Practice Problems on a Nanobody and a WYL Domain-Containing Protein

The surface to be covered is a mixed one. One side is a stretch of helix, the middle is a run of strand, and loops close the edges. Oily, acidic and basic side chains all sit within reach of one another. It belongs to a WYL domain-containing protein from an uncultured Selenomonas species, and the sequence used here may be only one domain of it.

Target sequence: MDKFCTIYMYSGACVTVKFAADTSLMDALVDWFGKSFRIKEEGDGKMLVTLKCNEEAMKYWALQYGDCIEIMEPERLRAAVREVVERMAKKYADCPASPVQSF

In this numbering the helix offers Thr23, Ser24, Met26, Asp27 and Val30. The strands offer Asp22, Arg38, Ile39, Lys40, Glu41, Lys46 and Met47, and the loops offer Lys35, Ser36, Phe37 and Gly45. The binder is a nanobody, a single antibody domain that usually grips through three loops, CDR1, CDR2 and CDR3. Its residues are counted straight along the chain, not by an antibody scheme.

Starting binder: QVKLQESGGGLVQPGESLTLSCAVSVRVSSFILFGWYRQAPGKQREMVASILRSGSTKYLDSVKGRFTVSRDNTKNTVKLQMNSLKPEDTAIYYCNAYENEDGIVDLYWGQGTQVTVSS

Here is the predicted structure of the unmutated complex.
Amino acid sequence: MDKFCTIYMYSGACVTVKFAADTSLMDALVDWFGKSFRIKEEGDGKMLVTLKCNEEAMKYWALQYGDCIEIMEPERLRAAVREVVERMAKKYADCPASPVQSF
Amino acid sequence: QVKLQESGGGLVQPGESLTLSCAVSVRVSSFILFGWYRQAPGKQREMVASILRSGSTKYLDSVKGRFTVSRDNTKNTVKLQMNSLKPEDTAIYYCNAYENEDGIVDLYWGQGTQVTVSS
């Protein structure tokens, strides 16, 4: 196992993560992960990136970049990110206090 | 050893054009991505343009419509055509290249070429 597959100083098992990223983020990828990742062309100025990293750390890392990054695999990580985004959307909603009159 | 060397910089007037070239010591087709970056004094380096092996391109919003990145596999070069230059485009321009081999990204940078657009 690669003993340098962590970010944010998280320790523990690493998993293979695949995500879509804009090519403009390439410098950031090198800064965060060094040179230990693979790239496959996705089209439209986007790339599919494959690397190994701590799963929990990747959740926070992906959220840091908002919609510039889309986790593809593993499905459990993609789902975990989705759940955070849904909770965030509720927190920032412009809904009036209960009861809601419209929407 | 992979080497990148920029050329074509210089001093020009606003509205003029320059073509930057990045000569590559190995086949251009070996790289999945080439990028052009610039850094002005006191500012952070920013990506100006990129081109994937497929030919797909991406540009910084402020240069869209004025700059064009391209590859010439026969001359083993990557070019940046810069039209309608503005004083704000003054910077050192760098090319870089990313090679992906068996899960490792190799990143190579050129030495830079100065572009100065008079004010």

Every structure and every binding outcome below is a computed estimate, and only experiments could confirm it. For the starting binder, the model doesn't settle on a reliable placement against the target. Each mutant is compared with the running best, which at first is this starting binder.

Indicate whether Lys58 to Arg, in the binder's CDR2, raises, lowers, or preserves predicted binding to the target. It lowers it, and Lys58 stays. Both side chains are long and positively charged, so the mutation changes shape more than character. Neither version has a trustworthy placement, so no contact can be blamed for the loss.

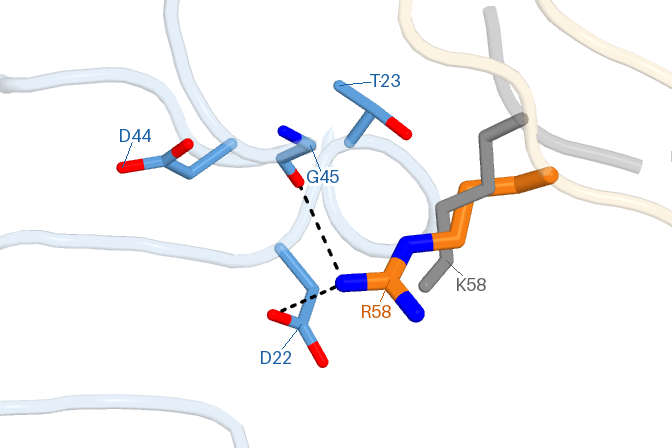
Binder mutation Lys58 to Arg, with the old side chain in gray, the new one in orange, and target residues Asp22, Thr23, Asp44 and Gly45 in blue. Here and below, any dashes link polar atoms that lie close in one sampled model; the text counts only contacts that most of the models share.

True or false: Ser50 to Phe, also in CDR2, would boost the binder's predicted affinity for the target. False; predicted affinity goes down, and Ser50 is retained. A small polar side chain gives way to a large aromatic one. Bulk may be the difficulty here, but with no dependable pose before or after, the model can't show what it disturbs.

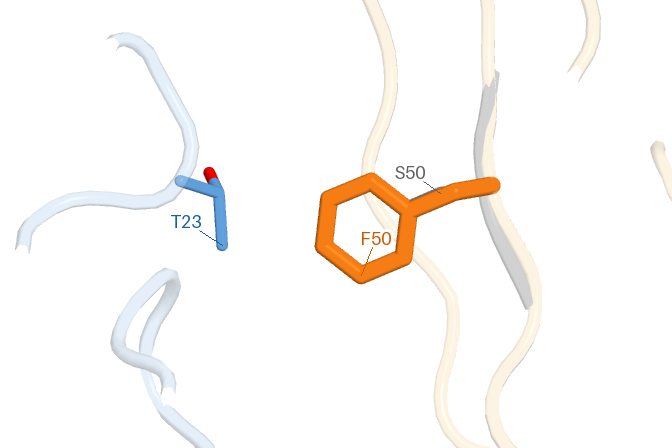
Binder mutation Ser50 to Phe near target residue Thr23, with the old binder laid onto the new pose.

Is Gly103 to Ile, in the binder's CDR3, tolerated without loss of predicted affinity? No, some is lost, and the running best keeps Gly103. Glycine has no side chain, while isoleucine is bulky and oily. That may not suit this point in the loop, though the uncertain poses leave the cause open.

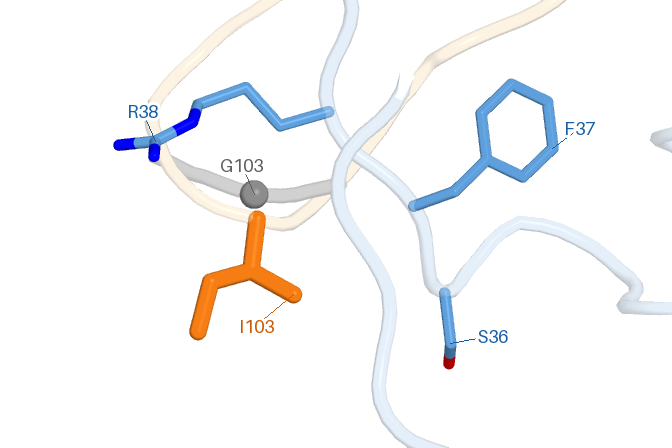
Binder mutation Gly103 to Ile, shown with target residues Ser36, Phe37 and Arg38.

Could Arg53 to Trp, in CDR2, cost the binder some of its predicted grip on the target? Yes, the grip loosens, and Arg53 remains. The mutation trades a positive charge for a broad aromatic ring. The loss of charge may matter, but no reliable contact is seen for either residue, so this is only a suggestion.

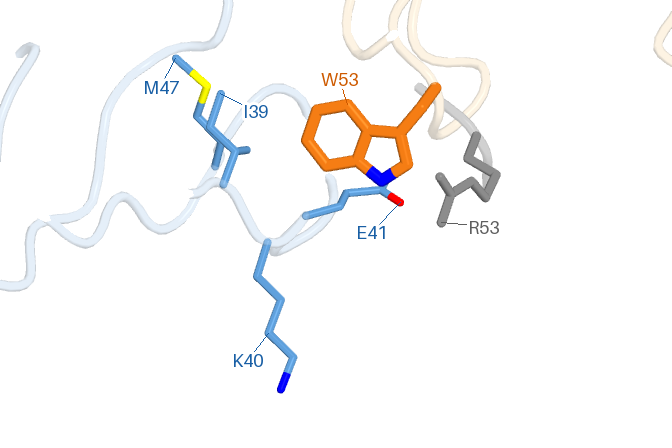
Binder mutation Arg53 to Trp, shown with target residues Ile39, Lys40, Glu41 and Met47.

Indicate whether Ser56 to Asp, further along CDR2, raises, lowers, or preserves predicted binding. It lowers it, so Ser56 stays. The side chain remains small but gains a negative charge. The target has acidic residues on this surface, and repulsion is a plausible reason, although the model gives no firm contacts to test it.

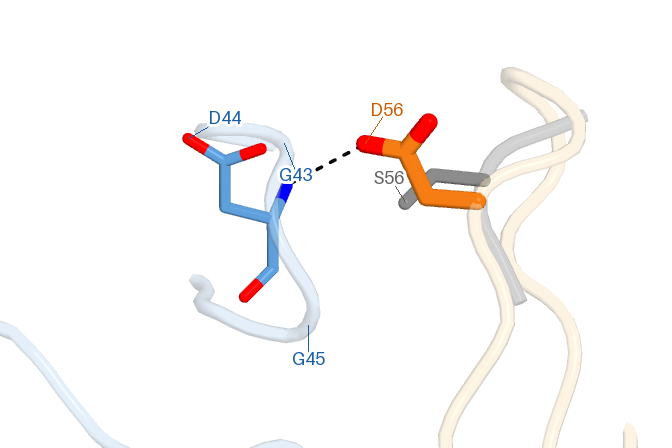
Binder mutation Ser56 to Asp, shown with target residues Gly43, Asp44 and Gly45.

True or false: Asn100 to Leu, in CDR3, would raise the binder's predicted affinity. False; it falls, and Asn100 is kept. The two side chains are similar in size, but leucine can't form the hydrogen bonds that asparagine can. Lost polarity is therefore a fair guess, not a demonstrated cause, since neither pose is reliable.

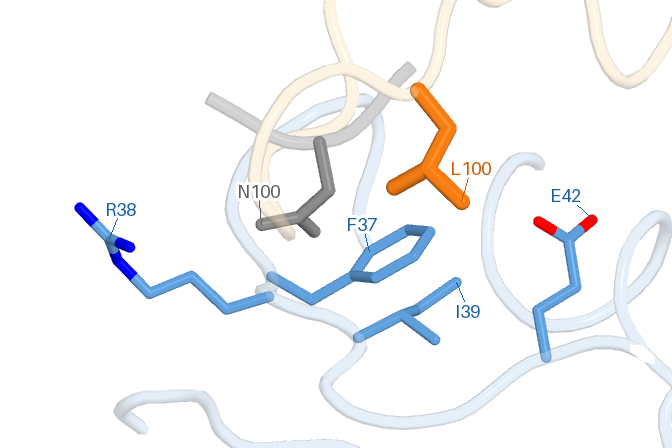
Binder mutation Asn100 to Leu, shown with target residues Phe37, Arg38, Ile39 and Glu42.

Are Arg53 to Tyr and Gly103 to Ser, made together in CDR2 and CDR3, tolerated without loss of predicted affinity? No, affinity is lost, and neither mutation is carried forward. One removes a positive charge and the other adds a small polar side chain. Because they arrive as a pair and the placement is again unclear, the loss can't be assigned to either.

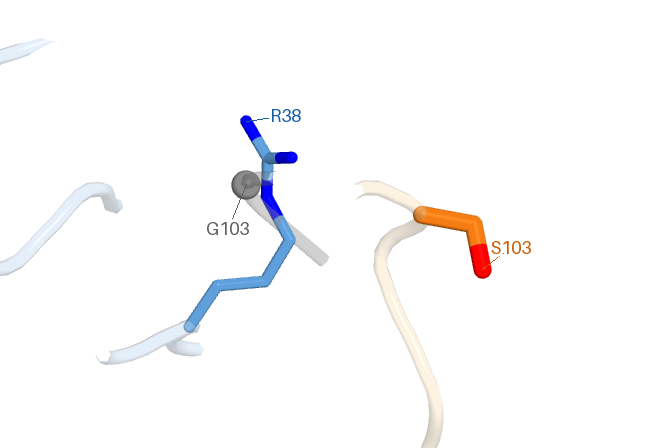
The Gly103 to Ser part of the double mutant near target residue Arg38, with the old binder laid onto the new pose.

Could Lys58 to Asn, in CDR2, cost the binder some of its predicted grip? No, the grip tightens, and Asn58 joins the running best. Lys58 had no dependable contacts. Asn58 is modelled with a hydrogen bond to the target's Thr23 and another to the backbone of its Gly45. A shorter, uncharged polar side chain seems to suit this spot better than a long basic one, which also fits the poorer showing of arginine.

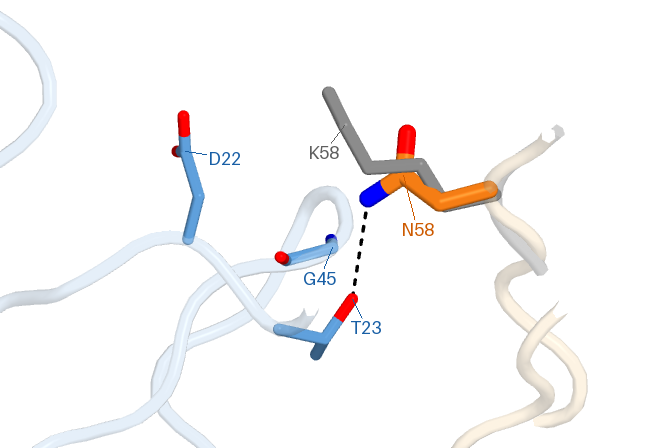
Binder mutation Lys58 to Asn, shown with target residues Asp22, Thr23 and Gly45.

Indicate whether Asp102 to Gly, in CDR3, raises, lowers, or preserves predicted binding. It roughly preserves it, and with no gain to bank, the running best keeps Asp102. That aspartate makes only slight contact with the target's Arg38, and glycine makes no lasting contact at all. The binder's Ile32 also loses its packing against the target's Lys40. The small change in outcome suggests that Asp102 contributes little.

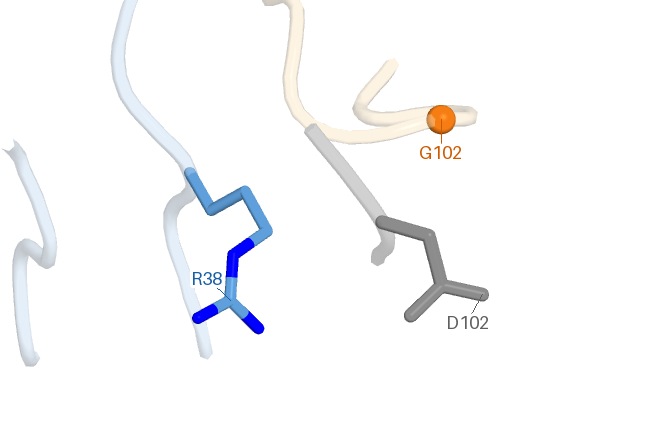
Binder mutation Asp102 to Gly, shown with target residue Arg38.

True or false: Ile32 to Thr, in CDR1, would boost predicted affinity. False; affinity goes down, and Ile32 stays. In the running best, Ile32 packs against the target's Ile39, Lys40 and Glu41. With threonine the model no longer finds a reliable placement. Threonine is smaller and more polar, so a loss of oily contact is the likely reason.

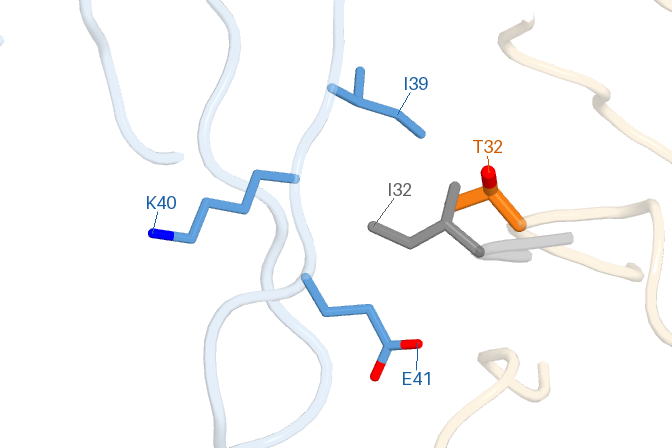
Binder mutation Ile32 to Thr, shown with target residues Ile39, Lys40 and Glu41.

Is Leu33 to Met, the next position in CDR1, tolerated without loss of predicted affinity? No, affinity is lost, and Leu33 is retained. Leucine packs against the target's Thr23 and Met26, whereas the methionine version has no dependable pose. Both side chains are oily and of similar size, so the contacts don't explain why the exchange costs so much certainty.

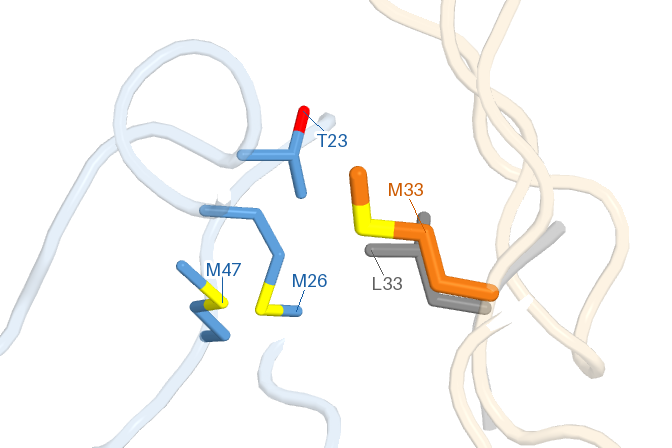
Binder mutation Leu33 to Met, shown with target residues Thr23, Met26 and Met47.

Could Leu33 to Ile in CDR1 and Ser54 to Arg in CDR2, made together, cost the binder some of its predicted grip? Yes, a great deal, and both original residues remain. Before the change, Leu33 packs against the target's Thr23 and Met26, while Ser54 hydrogen-bonds to Glu41 through both its side chain and its backbone. Neither replacement has a reliable placement. The pair can't be separated, so it is unclear which mutation does the greater harm.

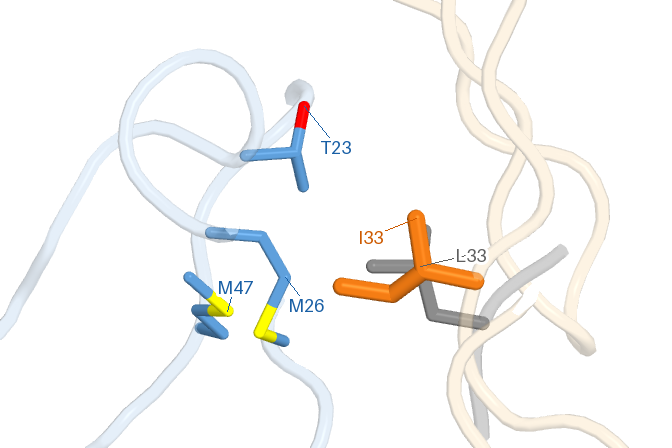
The Leu33 to Ile part of the double mutant, shown with target residues Thr23, Met26 and Met47.

Indicate whether Leu52 to Phe in CDR2 and Asp106 to Glu in CDR3, made together, raise, lower, or preserve predicted binding. They raise it by a large margin, and both enter the running best. Leu52 packs against the target's Thr23, Glu41 and Gly45; Phe52 keeps those contacts and adds Lys46 and Met47. Asp106 had no steady contact, while Glu106 forms a salt bridge with the target's Lys35. The larger ring and the longer acid both look helpful, but their shares of the gain are unknown. Neighbours shift as well: Leu33 trades Met26 for Ile39, and Ser54 loses its backbone hydrogen bond to Glu41.

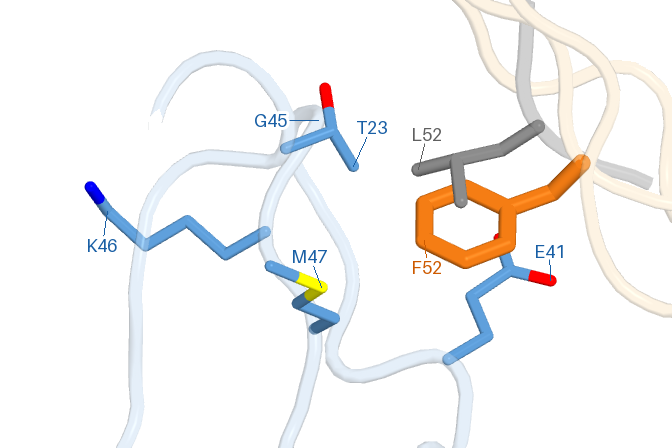
The Leu52 to Phe part of the double mutant, shown with target residues Thr23, Glu41, Gly45, Lys46 and Met47.

True or false: Ser56 to Glu, in CDR2, would boost predicted affinity. False; affinity drops sharply, and Ser56 stays. The serine lies lightly against the target's Glu41, Asp44 and Gly45, and the glutamate version has no trustworthy pose. Two of those three neighbours are acidic, so a further negative charge probably meets repulsion, in keeping with the earlier loss with aspartate.

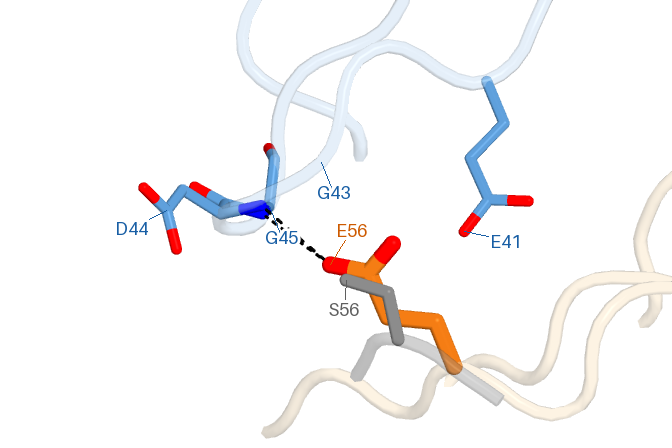
Binder mutation Ser56 to Glu, shown with target residues Glu41, Gly43, Asp44 and Gly45.

Is Ser56 to Leu, at the same position, tolerated without loss of predicted affinity? No, the loss is again large, and Ser56 is kept. Leucine carries no charge, so repulsion can't be the whole story at this site. It is, however, bulkier than serine and unable to hydrogen-bond, a poor match for polar surroundings. The model again fails to place the mutant with confidence.

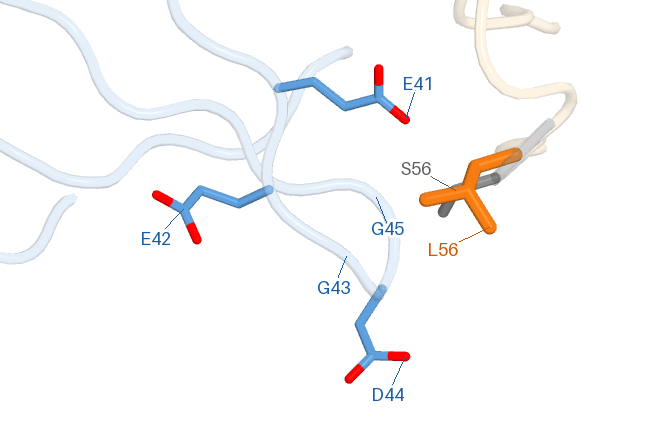
Binder mutation Ser56 to Leu, shown with target residues Glu41, Glu42, Gly43, Asp44 and Gly45.

Could Phe52 to Thr and Asn58 to Ser, both in CDR2, cost the binder some of its predicted grip? Yes, the grip loosens, and Phe52 and Asn58 both stay. Thr52 keeps only the packing against the target's Thr23. Ser58 merely grazes Ser24, losing the hydrogen bonds to Thr23 and to the backbone of Gly45. The whole pose shifts, and the salt bridge between the binder's Arg45 and the target's Asp27 disappears. Smaller side chains probably reach less of the surface, but the two mutations can't be judged apart.

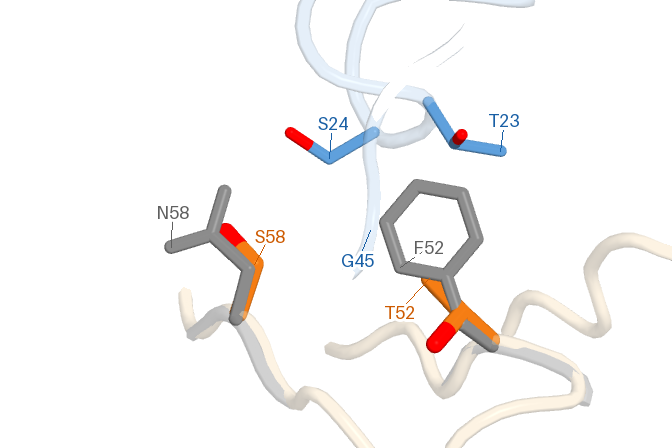
Binder mutations Phe52 to Thr and Asn58 to Ser near target residues Thr23, Ser24 and Gly45, with the old binder laid onto the new pose.

Indicate whether Val105 to Ile, in CDR3, raises, lowers, or preserves predicted binding. It raises it, and Ile105 is carried forward. Val105 already packs against the target's Lys35 and Phe37 and shares backbone-to-backbone hydrogen bonds with both. Ile105 keeps all of this and adds packing against Ile39. The slightly larger oily side chain likely accounts for the extra contact.

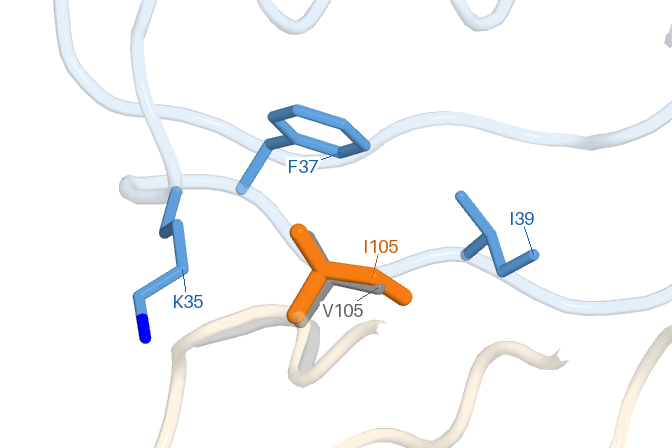
Binder mutation Val105 to Ile, shown with target residues Lys35, Phe37 and Ile39.

The overall best is therefore the binder carrying Asn58, Phe52, Glu106 and Ile105. It is predicted to bind far better than the starting binder, and its modelled placement is now a confident one.

Final binder: QVKLQESGGGLVQPGESLTLSCAVSVRVSSFILFGWYRQAPGKQREMVASIFRSGSTNYLDSVKGRFTVSRDNTKNTVKLQMNSLKPEDTAIYYCNAYENEDGIIELYWGQGTQVTVSS

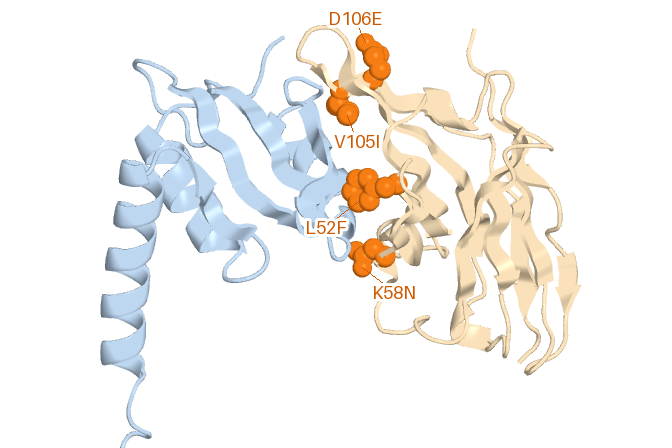
The whole final complex, with the target in pale blue, the binder in pale orange, and the side chains that differ from the start as orange spheres.

What does this target want from a binder? The predictions favor oily side chains facing the strand and its neighbours. Ile32 and Leu33 in CDR1 fill that role, and every replacement tried there did worse, although Leu33 to Ile was tested only alongside another mutation. At position 52 a large aromatic looks best, and at 105 isoleucine improves on valine by reaching the target's Ile39.

The same predictions favor small or medium polar side chains along the rest of CDR2. Asn58 bonds to the target's Asp22 and Thr23 and to the backbone of Gly45, where lysine and arginine did less well. Ser50 bonds to Thr23, and Ser54 and Ser56 bond to Glu41. At 56, both added negative charge and oily bulk are best avoided; at 50, a large aromatic is. In CDR3, Asn100 bonds to the backbone of the target's Ile39 and packs on Arg38, so leucine is a poor substitute.

Charge pays where it meets its opposite: Glu106 with the target's Lys35, and the binder's Arg45 with Asp27. The value of Glu106 remains uncertain, because it arrived together with Phe52. Arg53 and Gly103 are safest left alone, though the model never shows why, while Asp102 seems to matter little.